User: Which surface does this minibinder cover on its target, a reverse transcriptase zinc-binding domain-containing protein from Brachypodium distachyon?

Target: MAHYPRKDLGDFANYKGRIKVRTVLKKQQILATDECPFGCTASESPTHLALECSCSRLVFQMLGIDVVGVRQIDDLFIHEKTLIAQNKVAACEVVTVAVLWNIWLARNRKVFDDQIISVPMVVRQCSETLKLWCHRLKSKEKLAAQKWLEDWPS

Starting binder: ESYYELIAREMLRQTEKRIAKFVSSSPREIRHLIQSLQFPLIILRLLERISGKSSRYIERLMRRLYKLLERVERKQRRYERRRRRRRHQ

Backbone model:
């Protein structure tokens, strides 16, 4: 019985002594100190994850979105509109939501699935998301989103 | 279906999927789940602002997400009370 498959295993969820428990607990204890899951020394919060996290800032920077000086997530749209090219303005909001969405997905994959997350991976996922969402946009927003995609890394 | 409604529905789906996986979790895992739930609420508020507060669909999904968060927070408070009682004894 020692080497049988685990599908008879009511013990998987309750297993505290399994081989990887110390590694999982170590990561969970790091997060219990309120550290950002991407390795920042700051506490994790929605504001930190979106605006202050080094990984998230690099994602925004690679995508041409300046978040410097933005103190609240609600202000991102207003800040961007003052800084970007006029032919991109109509899609600012959908672009920002696509980026925030992919940062959130990446955070969850890191925390719950123990995946290795890289900035280029998140950037590509933002591009894939915006390409998919473009199909649902009206003409003005769609044209602006395509201008964003043209400027994004491929 | 607009992209706002698509995003909101997918966020709720992934949130419910995460909740269903944690039948019995450590207090740390519950805290991480709470953090995971707070960010979608912010995104849903942004989507509501963009839509001009016209989408009752997004509002309903936001209410469902608040209920999920409340359930998870009650679970955490119960664990924290048990931890304090054990330390006190």
């Amino acid at each position: 019985m020692a080497h049988y498959p685990r599908k008879d295993l009511g013990d998987f969820a309750n297993y505290k002594g399994r081989i990887k428990v110390r590694t999982v607990l170590k990561k969970q204890q790091i997060l219990a100190t309120d550290e950002c899951p991407f390795g920042c020394t700051a506490s994790e919060s929605p504001t930190h994850l979106a605006l202050e996290c080094s990984c998230s800032r690099l994602v925004f920077q690679m995508l041409g979105i300046d978040v410097v000086g933005v103190r609240q997530i609600d202000d991102l749209f207003i800040h961007e509109k003052t800084l970007i090219a006029q032919n991109k303005v109509a899609a600012c909001e959908v672009v920002t939501v696509a980026v925030l969405w992919n940062i959130w997905l990446a955070r969850n994959r890191k925390v719950f699935d123990d995946q290795i997350i890289s900035v280029p991976m998140v950037v590509r996922q933002c591009s894939e998301t915006l390409k998919l969402w473009c199909h649902r946009l009206k003409s003005k927003e769609k044209l602006a989103a395509q201008k964003w995609l043209e400027d994004w890394p491929s | 279906e607009s992209y706002y409604e698509l995003i909101a529905r997918e966020m709720l789906r992934q949130t419910e999927k995460r909740i269903a996986k944690f039948v019995s979790s450590s207090p740390r895992e519950i805290r991480h789940l709470i953090q995971s739930l707070q960010f979608p609420l912010i995104i849903l508020r942004l989507l509501e602002r963009i839509s001009g507060k016209s989408s009752r669909y997004i509002e309903r999904l936001m209410r469902r997400l608040y209920k999920l968060l409340e359930r998870v927070e009650r679970k955490q408070r119960r664990y924290e009370r048990r931890r304090r009682r054990r330390r006190h004894q």

Reply: It covers a largely helical, hydrophobic face. The binder's first helix lies along target W101, W133 and R136, while its second runs from target F112 across W104 and L100 to F77. All structures and outcomes here are computed predictions, not measurements.

User: Would you estimate that Y3→M + Y66→V strengthens, weakens or preserves binding?

Reply: Strengthens, by this estimate. Binder M3 keeps the tyrosine's contacts with target V94, R136 and L137 and adds W133, perhaps because a flexible chain fits better. In the third helix, V66 meets target I19, where tyrosine had no steady partner. The pose shifts, and neither change can be credited alone. This mutant becomes the running best.

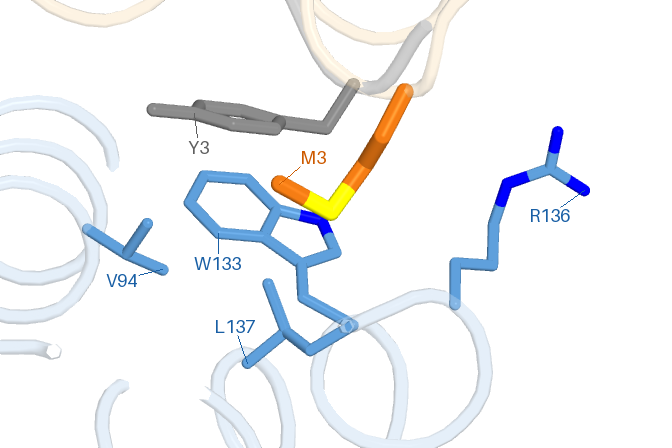
Y3→M near target V94, W133, R136 and L137, with the old side chain overlaid in gray, the new one orange and target residues blue. Dashes in these pictures mark polar contacts in a single prediction; the text goes by what most predictions agree on, which may be fewer bonds.

User: What happens to predicted affinity with Q14→Y + F22→Y + E48→N?

Reply: Predicted affinity holds steady. The tyrosines inherit their predecessors' partners: target W104 and L105 for position 14, and F112 for 22. Binder N48 loses a salt bridge to target R18, while binder R45 gains one to target D74 in a shifted pose, possibly compensating. The running best stands.

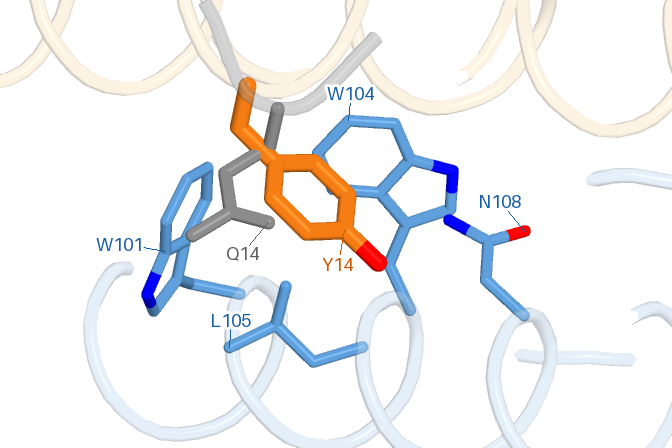
Q14→Y beside target W101, W104, L105 and N108.

User: Would Q35→F + S54→R + E59→R be expected to lose grip?

Reply: No, its modelled grip stays the same. Binder F35 extends beyond target E44 to S45, P46, L49 and R107. However, R54 gives up a faint contact with target R18, and R59 lets go of target R18 and I19. Gains and losses may cancel, and nothing is kept.

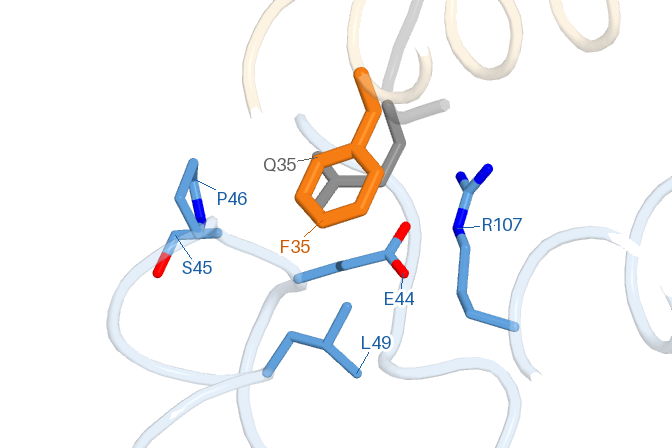
Q35→F with target E44, S45, P46, L49 and R107.

User: Does L6→M + Q14→L + I50→M leave predicted binding unchanged?

Reply: No, predicted binding goes up. Binder M6 still rests against target R136, and L14 lies against target W101 and W104 rather than W104 and L105. M50 retains target F77 and E93 and also reaches V94 and V97. Fuller hydrophobic coverage may explain the gain, though no change is isolated. All three carry forward.

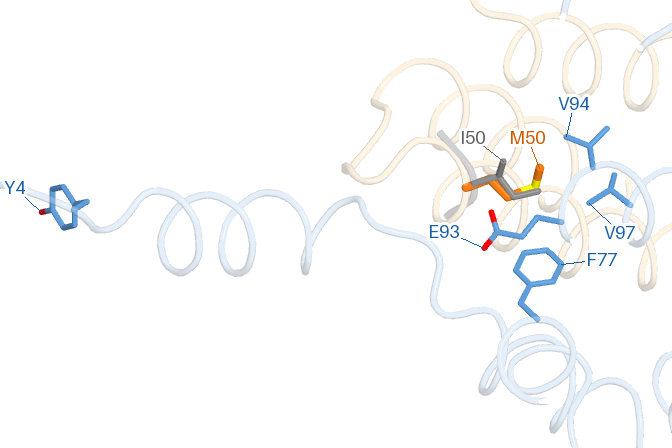
I50→M among target F77, E93, V94 and V97.

User: What is your best estimate for S36→Q?

Reply: It weakens binding, by this estimate. Like serine, glutamine hydrogen-bonds to target W104 and N108 and touches F112, but it also presses against W104. The pose shifts, and binder R49 loses target D74, suggesting that the longer side chain fits only by displacing the binder. Serine stays.

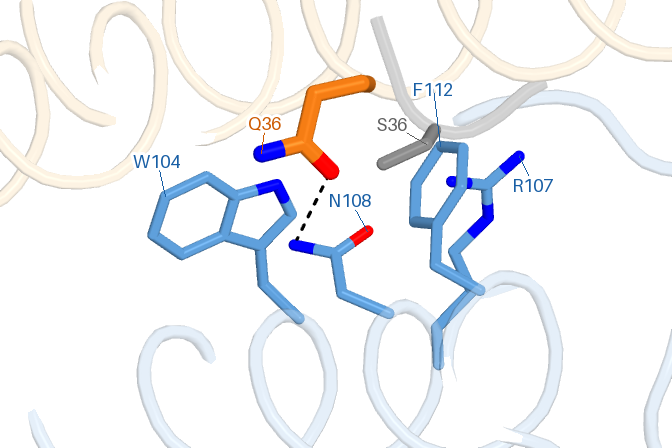
S36→Q beside target W104, R107, N108 and F112.

User: What happens to computed affinity with Y4→W + S36→W + L69→E?

Reply: Computed affinity falls sharply. Binder position 4, previously without a steady partner, now meets target E93 and V94. W36 lies against target W104, R107, N108 and F112, while E69 trades leucine's packing against target Q28 for a glancing contact with I19. The pose moves again. Crowding at 36 is plausible, but the other changes may contribute. The mutant is dropped.

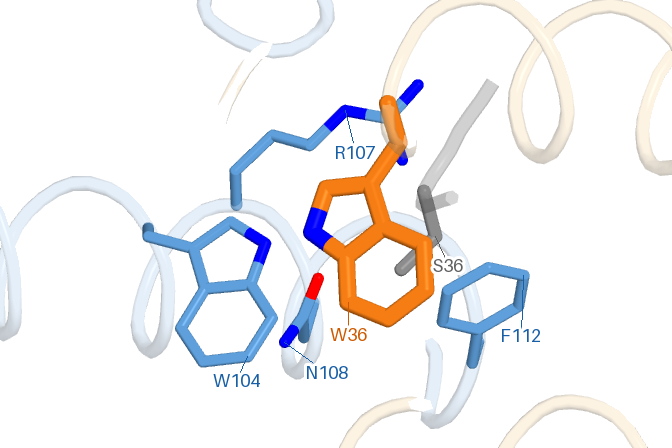
S36→W overlaid near target W104, R107, N108 and F112.

User: Would Q35→K loosen the modelled grip?

Reply: No, the modelled grip is the same. Lysine keeps glutamine's contact with target E44 and adds hydrogen bonds to its backbone and to T33. Binder S36 loses its bond to target N108, perhaps offsetting them. Glutamine remains.

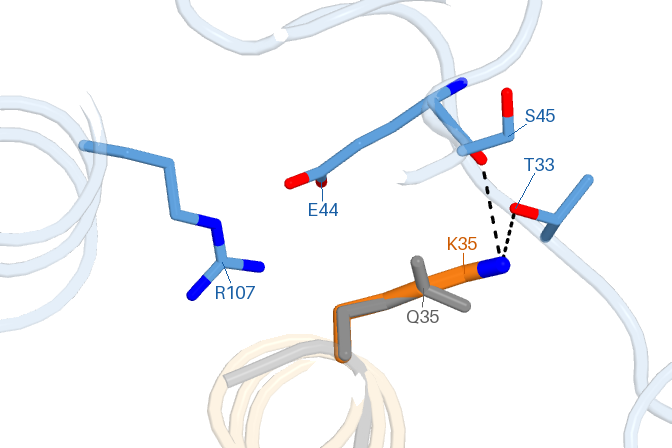
Q35→K with target T33, E44, S45 and R107.

User: Does P40→A leave computed binding unchanged?

Reply: No, computed binding goes up. Alanine touches target W104 just as proline did, but that tryptophan gains another hydrogen bond from binder S36 and packing from binder I43. Proline lacks the backbone amide hydrogen that a helix uses, so replacing it may let the second helix settle better. This becomes the running best.

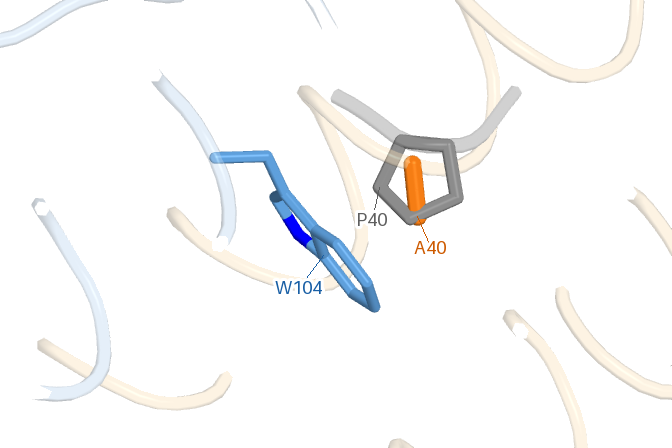
P40→A against target W104.

User: Would you estimate that M6→R + S36→T + R63→K strengthens, weakens or preserves binding?

Reply: Preserves it, by this estimate. Binder R6 stays against target R136, bringing like charges together, and K63 loses arginine's bonds to the target backbone at K16 and G17. T36 still bonds to target W104 and N108 and adds R107, suggesting that a small hydroxyl-bearing residue suits this spot. None is adopted.

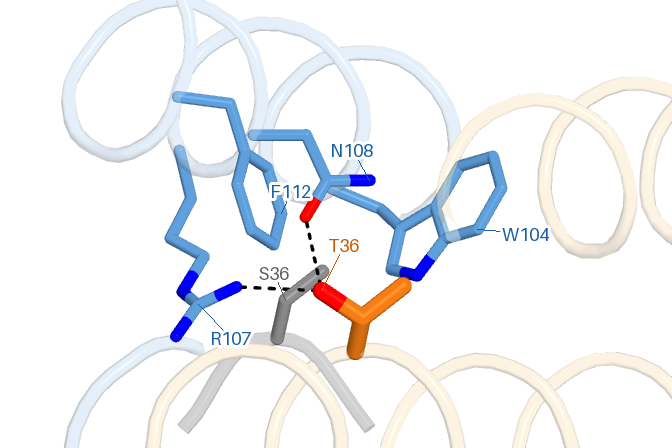
S36→T beside target W104, R107, N108 and F112.

User: How does predicted affinity respond to I7→R + M11→L + F22→W?

Reply: It holds steady in the prediction. Binder R7 keeps target W101 and W133, plausibly through its hydrocarbon stem, and L11 keeps target W101 and W104. W22 loses phenylalanine's contact with target F112, which may therefore be dispensable. The running best is unchanged.

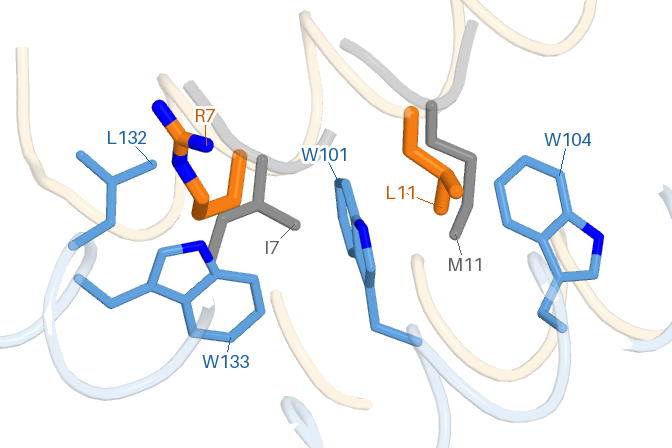
I7→R + M11→L near target W101, W104, L132 and W133.

User: If Q35→H + R45→Y + M50→K were made, would you expect it to lose grip?

Reply: No, its expected grip stays the same. Binder H35 adds target A32 and D34 to E44. Y45 replaces a salt bridge to target D74 with a hydrogen bond. K50 gives up target V94 and V97 but forms a salt bridge with E93, possibly an even trade. These changes are set aside.

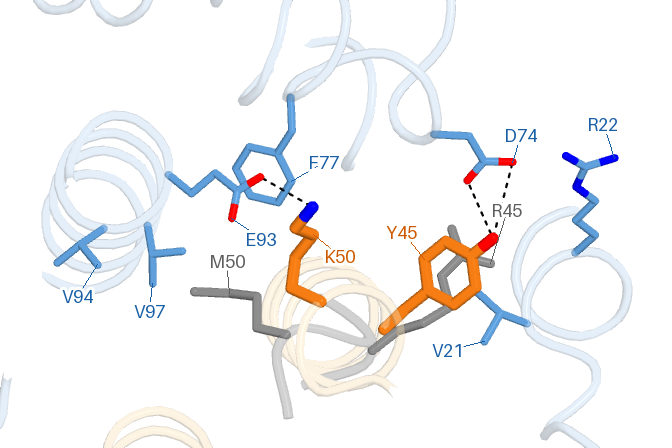
R45→Y + M50→K with target V21, D74, F77, E93, V94 and V97.

User: Does I34→R + L41→F leave modelled binding unchanged?

Reply: Yes, unchanged as modelled. Where isoleucine only grazed target Q28 and L31, R34 lies against L31 and hydrogen-bonds to T33 and the A32 backbone. F41 exchanges target V21 and V24 for F12. The new bonds bring no evident net benefit, and neither change is kept.

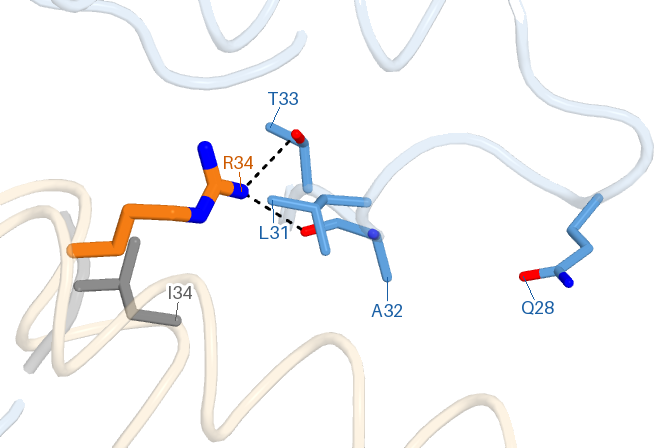
I34→R near target Q28, L31, A32 and T33.

User: What is your estimate for F39→Y + R45→P + E59→Q?

Reply: Binding is preserved, by this estimate. Binder Y39 stays among target P46, L49, A50, L100 and W104, adding I103 and a bond to the L100 backbone. P45 keeps target V21 but loses the D74 salt bridge, and Q59 retains the bond to target I19. The contacts don't explain why a helical proline is tolerated here. The running best stands.

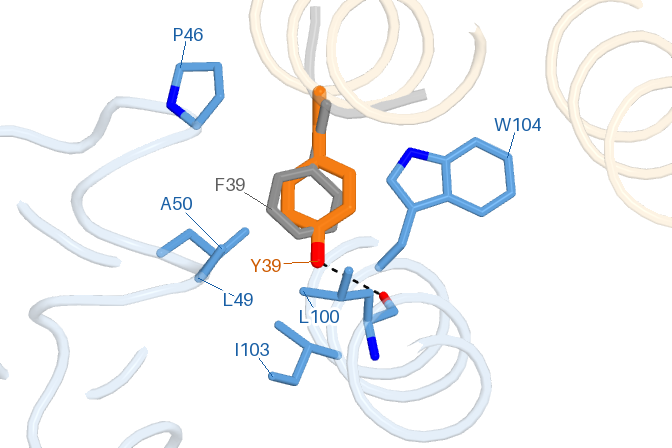
F39→Y among target P46, L49, A50, L100, I103 and W104.

User: What happens to expected affinity with E29→A?

Reply: Expected affinity holds steady. Both side chains merely brush target F112, so there is probably little to lose. Glutamate stays.

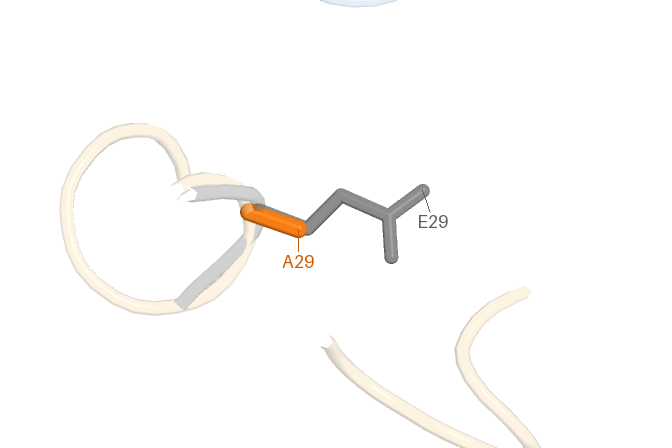
E29→A, with no target residue near enough to draw.

User: Would R31→S loosen the predicted grip?

Reply: No, the predicted grip stays the same. Arginine rests on target A32 and forms a salt bridge with D34, whereas serine only skims D34 and R107. That bridge seems to contribute little. Arginine is retained.

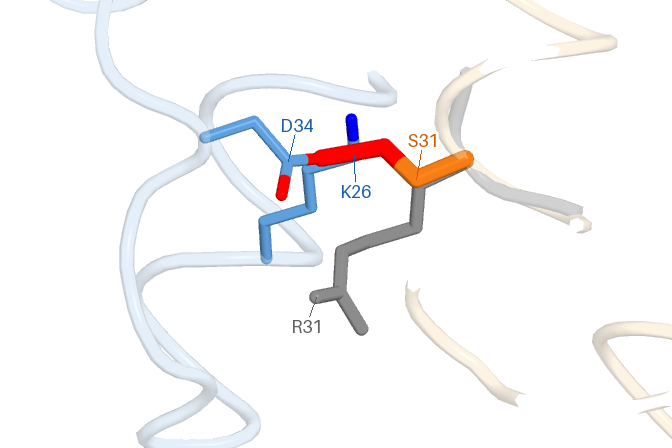
R31→S overlaid near target K26 and D34.

User: Which design is best overall, and what does this target want?

Reply: The best carries Y3→M + L6→M + Q14→L + P40→A + I50→M + Y66→V. It is predicted to bind far better than the start, with a confidently modelled interface.

Final binder: ESMYEMIAREMLRLTEKRIAKFVSSSPREIRHLIQSLQFALIILRLLERMSGKSSRYIERLMRRLVKLLERVERKQRRYERRRRRRRHQ

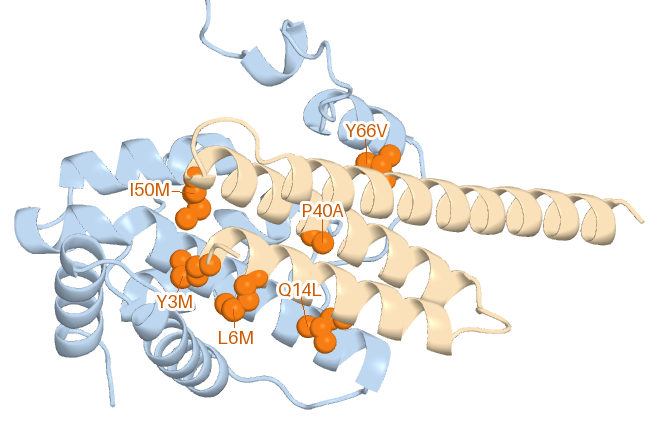
The final complex, with the target pale blue, the binder pale orange and changed side chains as orange spheres.

The predictions favor hydrophobic coverage of the target's tryptophans and neighboring valines by binder M3, I7, M11, L14, I43 and M50, with an aromatic ring at 39 between target P46 and W104. Beside target W104 and N108, they favor small binder residues: alanine rather than proline at 40, the only gain isolated to one change, and serine or perhaps threonine at 36. Glutamine at 36, and probably anything bulkier, is best avoided. Binder positions 29, 31, 34 and 35 tolerate varied chemistry, and extra polar contacts there bring no predicted gain.